# Designing a minibinder against a Bacillaceae GRAM domain protein

The target is a GRAM domain-containing protein from Bacillaceae, possibly just one domain of it.

Target sequence: MGLKEQAMKEFQERISSTENIQGMTSAYYEMQNGMSGLVGTPNANPTPVKGILAYTEQQLLFYGEIFGKLPISLQIPFHQINKIKETKHVFALFKTFPAIVVFHQEQEIFTTRGNEEEFIRLQAFFEKIQLISTH

Starting 80-residue binder: HPPERMNLEEMTTAELRDLLRKLAAIAAEVIAKIEADPGGPEAADRIELLGYIYNFMGDTAAMLAAKERLNALTGVDDDQ

The two are predicted to dock like this:
Amino acid sequence: MGLKEQAMKEFQERISSTENIQGMTSAYYEMQNGMSGLVGTPNANPTPVKGILAYTEQQLLFYGEIFGKLPISLQIPFHQINKIKETKHVFALFKTFPAIVVFHQEQEIFTTRGNEEEFIRLQAFFEKIQLISTH
Amino acid sequence: HPPERMNLEEMTTAELRDLLRKLAAIAAEVIAKIEADPGGPEAADRIELLGYIYNFMGDTAAMLAAKERLNALTGVDDDQ
């Protein structure tokens, strides 16, 4: 089963019967936590998680697989989002990328890891969400 | 159902040990793929992935070795 098909199964389990997925795009979730953080050492290099973003009438969804093997998901209702902001570069082990940051109780960082065509789609994806969450 | 966020601070010792075992197995699979096609078009991406696995595990020496290997393969200086 492909990543997109698996993501759709996970999203449909999480949304209500009256919700509809209205848009989807590929992205990397830049996960901030790692084993080095357990010993009090800051983890300056996020772990990229390839995945699928989706939105409904009410929420932002993510499904991805850490290192292509370990599933992870996010579910962020629009009413919990304080702002969505494009930022310059997120530091990574080998290079930096432009990113879009979702601010809620945490900061969730999404990139396309230097793929410009995909980043345009990511920008358009979040522009739609901005319109929904601001009225 | 996958966890919404990996919260390492709340994991038990047994859960952390199991996670480390899984990460080591994933790293071994990636290493085998690199060794099977070291000059192939995916080699750089696989070495980069290996670096992220070791970084996540907190194995700084192995992560730096992967970075050096990637730089040697691509000819890229790490001062950008």

The site is mostly strands and loops. The binder's N-terminal loop runs along target P71 to S73, near acidic E106 and E108, while two binder helices cover target M35, F67 and their surroundings. All structures and binding outcomes here are predictions from modeled complexes, not measurements. Each trial makes substitutions in the reference, the best binder so far.

## The helices and the N-terminal loop

In trial 1, L49->E is expected to enhance affinity. The leucine, in helix 2, rests against target F67, whereas the glutamate only grazes it. Contacts do not explain the gain, though a polar side chain may suit a partly exposed position. E49 enters the reference.

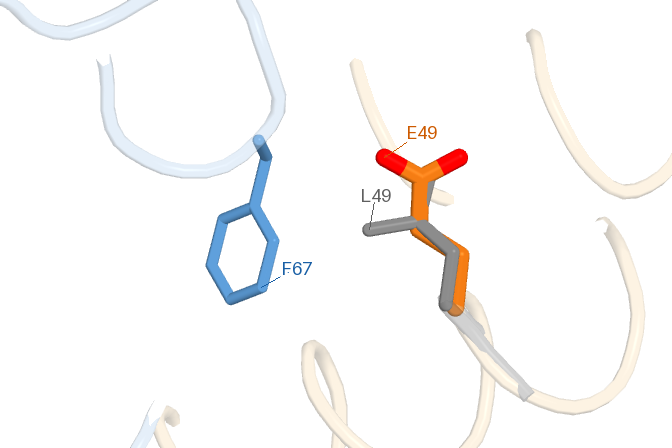
L49->E beside target F67, with the old side chain gray, the new one orange and target residues blue. Throughout, dashed lines are the polar contacts of just the one model drawn; a bond that most other predictions lack is treated as absent in the text.

Trial 2, P2->W/E4->D/K67->R, is predicted to destabilize the complex. Binder P2 nestles among target E10, Y63, P71 and I72, with a backbone hydrogen bond to R14; tryptophan finds no lasting contact. Binder position 4 leaves target L74, and position 67 leaves target F94. Any of these losses could contribute.

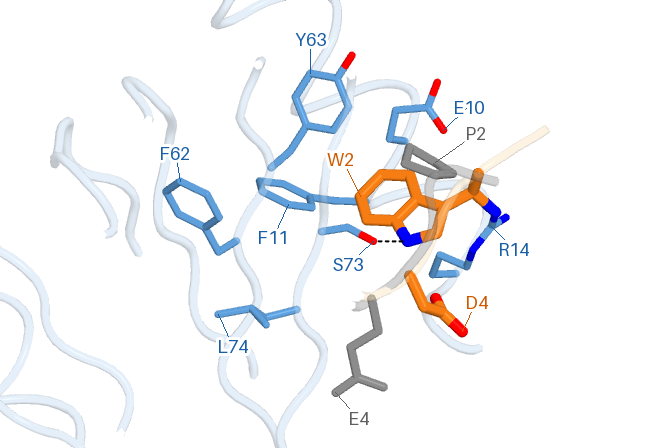
P2->W/E4->D with target E10, R14, Y63, S73 and L74.

A25->P, in trial 3, is expected to reduce affinity. Neither residue has a stable target contact. Proline lacks the amide hydrogen that a helix uses for backbone bonding, so it probably disturbs helix 1.

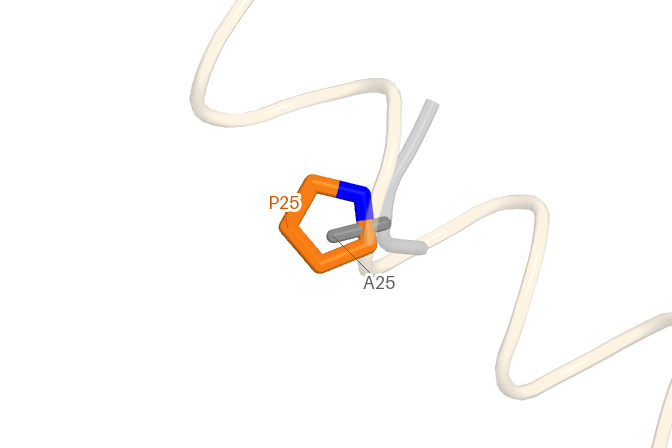
A25->P, with no target residue near enough to draw.

Trial 4 tests L19->I and is predicted to destabilize the complex. Leucine leans on target M35, but isoleucine does not, and binder I26 also loses target L70. Branching near the backbone may alter how helix 1 sits.

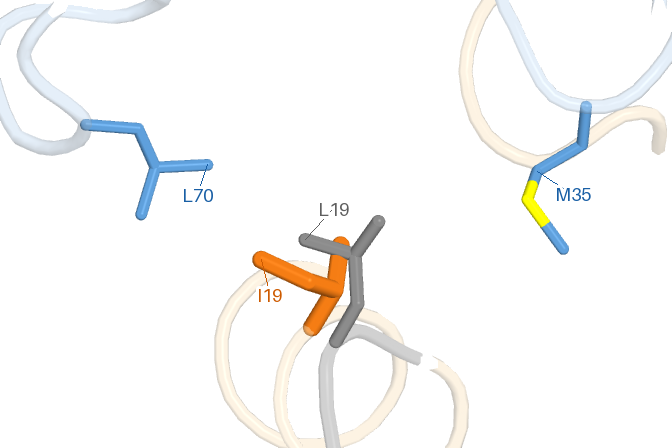
L19->I with target M35 and L70.

With E42->D, trial 5 leaves predicted affinity about the same. Neither acid engages the target from this helix 2 position, and the reference keeps E42.

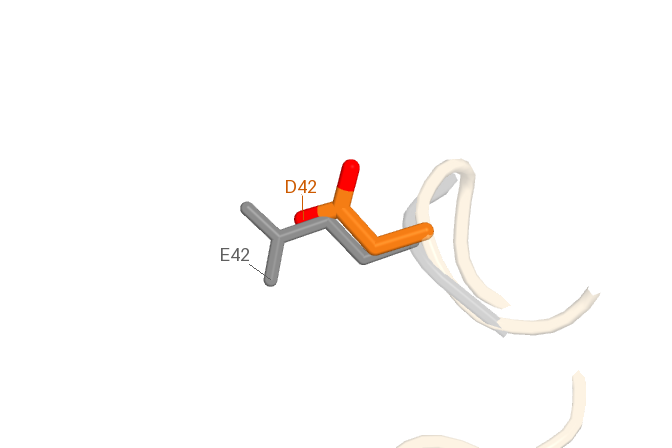
E42->D, with no target residue within drawing range.

Trial 6 combines E4->D/E49->M/M57->Y and is expected to reduce affinity. Binder D4 trades target L74 for a salt bridge with R14, M49 restores packing against target F67, and Y57 only brushes the target. Favorable-looking contacts evidently do not guarantee a gain, and no single cause is isolated.

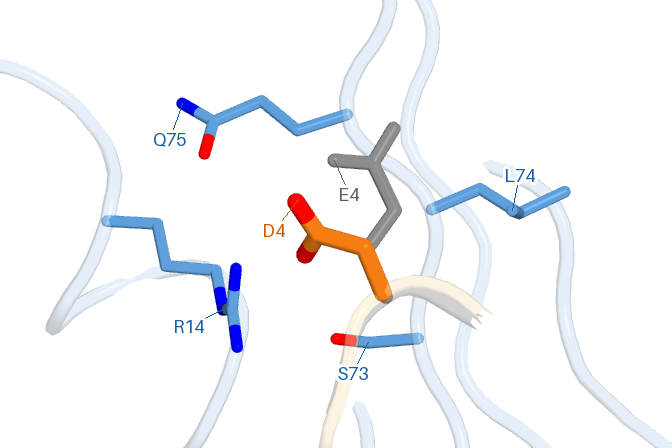
E4->D with target R14, S73, L74 and Q75.

In trial 7, P2->W alone is predicted to destabilize the complex. The proline's contacts around target Y63 and P71 disappear again, so this substitution could account for trial 2. A compact, rigid ring probably fits where a bulky indole cannot.

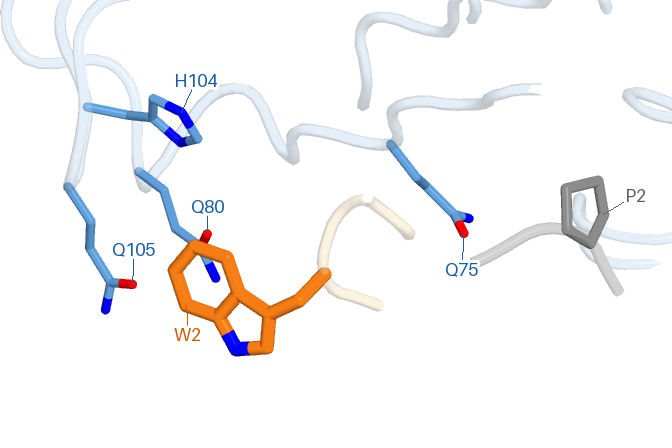
P2->W, with the old binder laid onto the new pose, near target Q75, Q80, H104 and Q105.

Little change in affinity is expected from R5->K in trial 8. Binder R5 forms a salt bridge with target E108 and lies against E106; lysine pairs with both acids and touches L74. Either positive side chain seems to serve, and R5 stays.

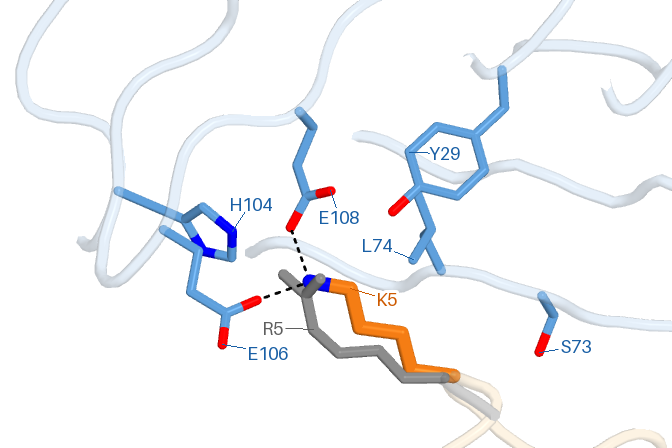
R5->K with target Y29, L74, E106 and E108.

## Around target F67 and M35

Trial 9, E49->D, is predicted to leave the complex about as stable. Aspartate gives up even the glancing contact with target F67, suggesting that position 49 need not pack there. The reference retains E49.

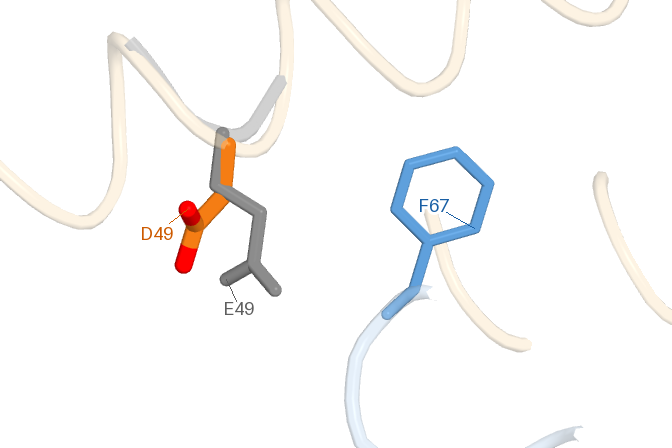
E49->D beside target F67.

For L23->A/F56->H/M57->S, trial 10, a large drop in affinity is expected. In the reference, binder L23 and F56 both meet target F67, and F56 also covers M31, N33, G34 and T47, with a backbone hydrogen bond to M35. Binder M57 hardly reaches the target. The variant cannot be placed reliably, so its contacts are unknown, but stripping this much hydrophobic surface plausibly undermines the interface.

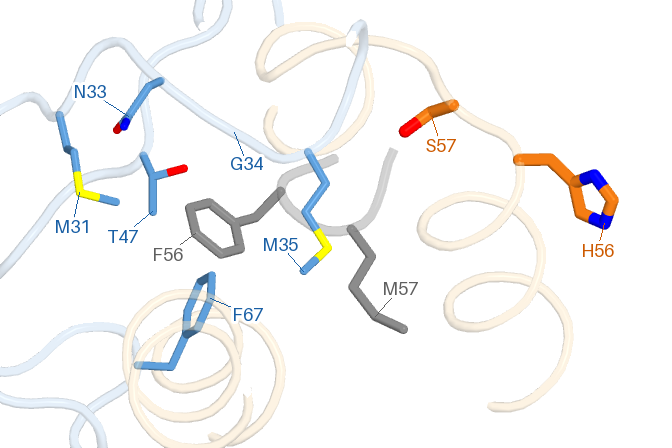
F56->H/M57->S, laid onto the earlier pose, with target M31, N33, G34, M35, T47 and F67.

Trial 11 makes L8->M/L19->Y/M57->V, which is predicted to destabilize the complex. Binder position 8 lets go of target G34, position 19 moves from target M35 to L70, and V57 has no persistent partner. New backbone hydrogen bonds to target S73 and L74 apparently do not compensate. As in trial 4, replacing L19 costs its M35 contact, although here the blame cannot be assigned.

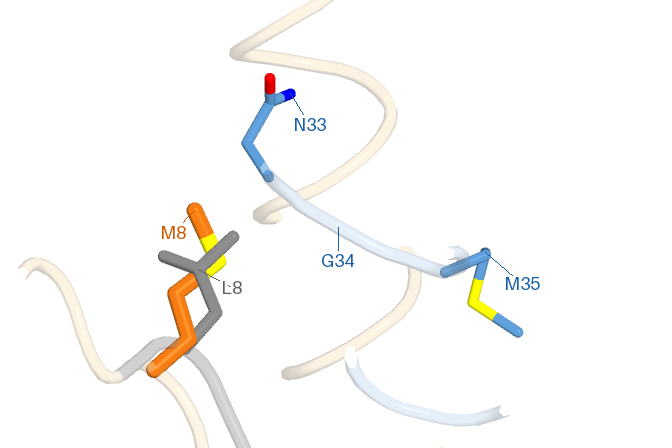
L8->M with target N33, G34 and M35.

## Target Y63 and the loop at L93

P2->Q, in trial 12, is expected to reduce affinity. Glutamine merely skims target R14 and abandons the proline's packing against E10, Y63, P71 and I72. Since a flexible polar residue and a large aromatic both fare worse, proline's shape and backbone restraint probably matter.

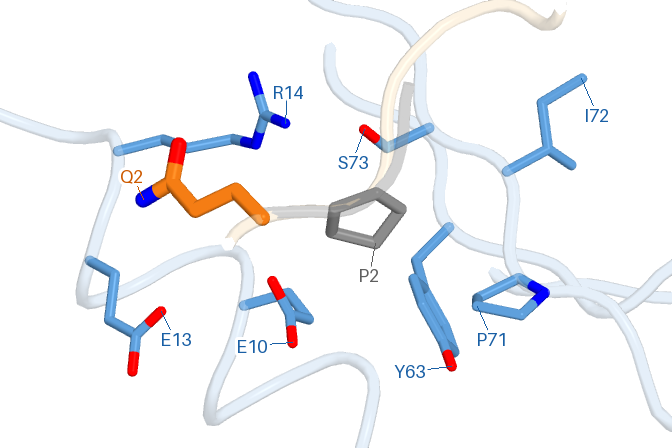
P2->Q with target E10, R14, Y63, P71 and I72.

Trial 13, E48->L/Y52->I/K67->Y, is predicted to destabilize the complex. Binder Y52 lies against target P48, L93 and F94 and hydrogen-bonds to R113; isoleucine reaches only T47 and F67. Binder L48 and Y67 make no sustained contact, and helix 2 loses packing along target L93 and F94. The missing ring is one possible cause.

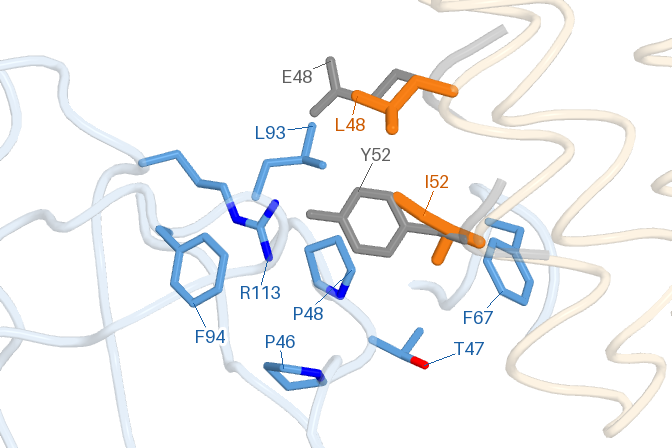
E48->L/Y52->I with target T47, P48, F67, L93, F94 and R113.

No clear change in affinity is expected in trial 14, Y52->W/G58->S/L70->Y. Tryptophan lacks the hydrogen bond to target R113 but spreads across N45, T47, P48, F67, A92 and L93. Binder S58 and Y70 stay off the target, and contacts with F94 lapse. Together with trial 13, this hints that position 52 benefits from a broad aromatic face. The reference is unchanged.

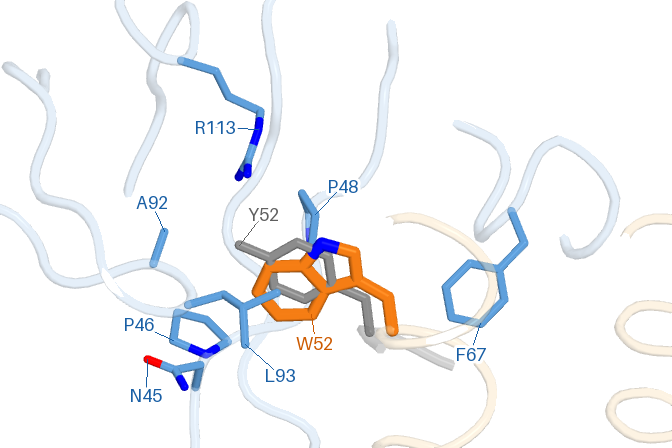
Y52->W with target N45, P48, F67, A92, L93 and R113.

## Target M31, E106 and their neighbors

Trial 15 introduces M6->Y/N7->R/Y54->F and is predicted to stabilize the complex. Binder M6 touches target I66 and hydrogen-bonds through its backbone to N33; tyrosine instead packs among M31, I66 and I72. Binder N7 has no regular partner, whereas arginine forms a salt bridge with target E106, as R5 now does too. Position 54 remains out of contact. Better hydrophobic filling and charge pairing are both plausible, though neither is isolated, and the gain comes despite lost contacts with target L93 and F94. All three substitutions carry forward.

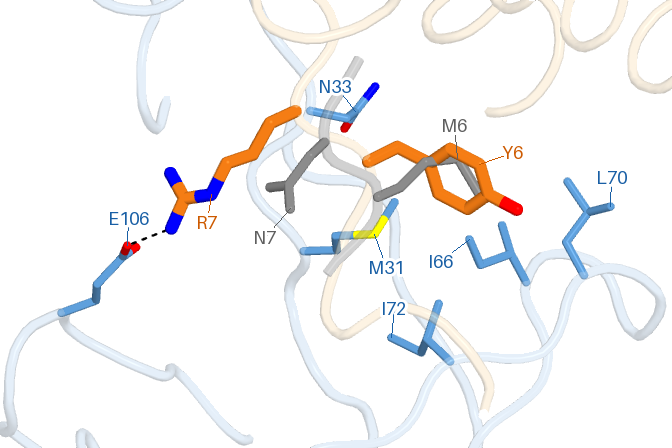
M6->Y/N7->R with target M31, N33, I66, I72 and E106.

Predicted stability hardly moves with A62->K in trial 16. Neither side chain settles on the target, so this helix 2 position appears to tolerate a charge. A62 stays.

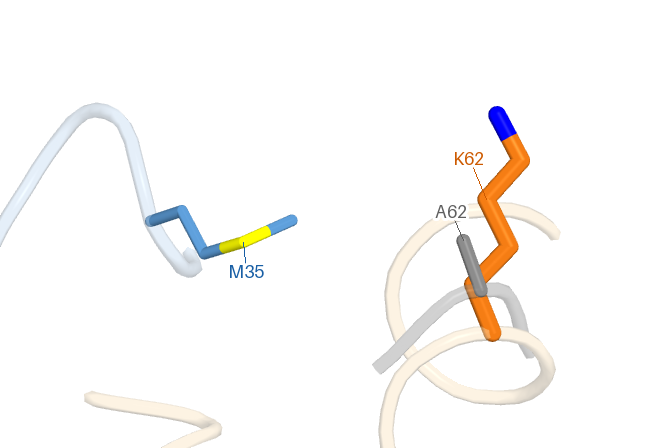
A62->K with target M35.

Trial 17, E29->D/Y52->F/F56->T, is predicted to destabilize the complex greatly. The shorter binder D29 loses the salt bridge to target K69. F52 keeps its packing on target P48 and F67 but has no hydroxyl for R113. T56 touches target M35 and F67 yet uncovers M31 and N33, and binder Y6 also slips off M31. Both large setbacks replace F56, which implicates its ring without isolating it.

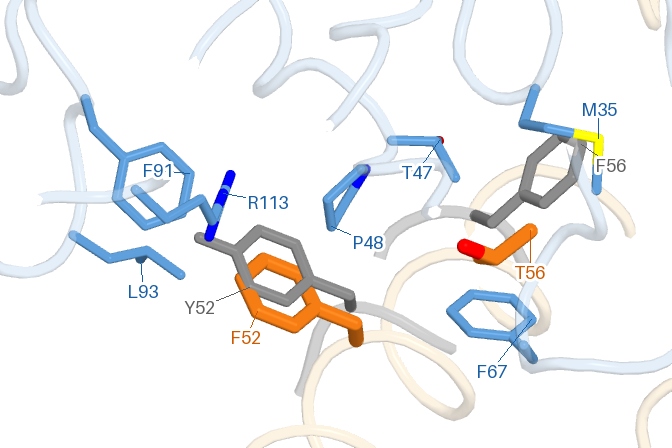
Y52->F/F56->T with target M35, T47, P48, F67 and R113.

In trial 18, E4->D alone is expected to enhance affinity. Aspartate keeps the contact with target L74, binder P2 gains packing on target S73, and binder F56 loses target F67. D4 also sits near the like charge of target E106, so the contacts offer no simple explanation. Its setbacks in trials 2 and 6 came with other substitutions and an earlier reference. D4 is kept.

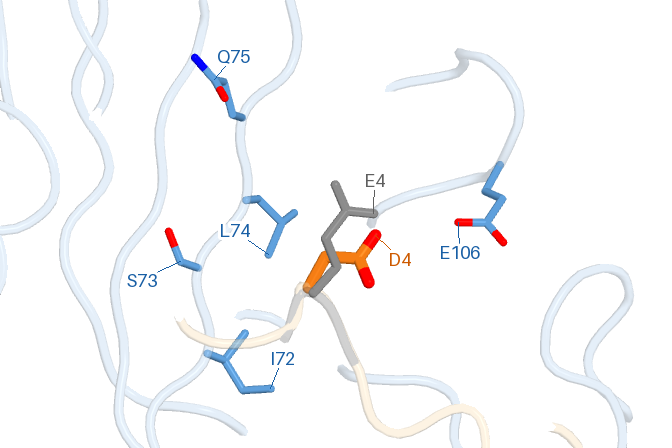
E4->D with target I72, S73, L74, Q75 and E106.

## What the target wants

The best design carries E4->D/M6->Y/N7->R/L49->E/Y54->F. Its modeled interface is confident, and it is expected to bind far more strongly than the start.

Best binder: HPPDRYRLEEMTTAELRDLLRKLAAIAAEVIAKIEADPGGPEAADRIEELGYIFNFMGDTAAMLAAKERLNALTGVDDDQ

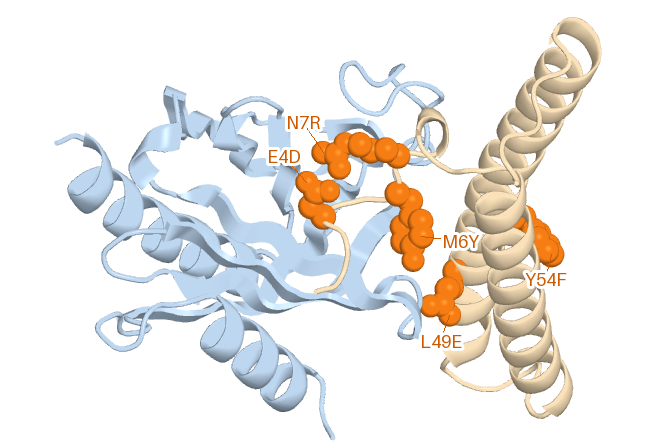
The whole complex, with the target pale blue, the binder pale orange and side chains that differ from the start as orange spheres.

In the binder's N-terminal loop, the predictions favor proline at position 2 against target P71 to S73, aspartate at 4 by target L74, and arginine or lysine at 5 for target E106 and E108. Binder Y6, against target M31, I66 and I72, and R7, against target E106, are favored as part of a group.

On the helices, the modeled interface rests on hydrophobic L23 and I53 against target F67, I26 against target L70, and E29 reaching target K69. Aromatics appear favored at binder 52, over target P48 and L93, and at 56, over target M31 and N33, although that evidence comes from combined substitutions. Binder position 49 does better with an acid than with leucine, while packing on target F94 seems dispensable.

The predictions argue against replacing binder P2 or L19, putting proline within helix 1, or exchanging F56 and its neighboring contact residues for smaller or more polar ones.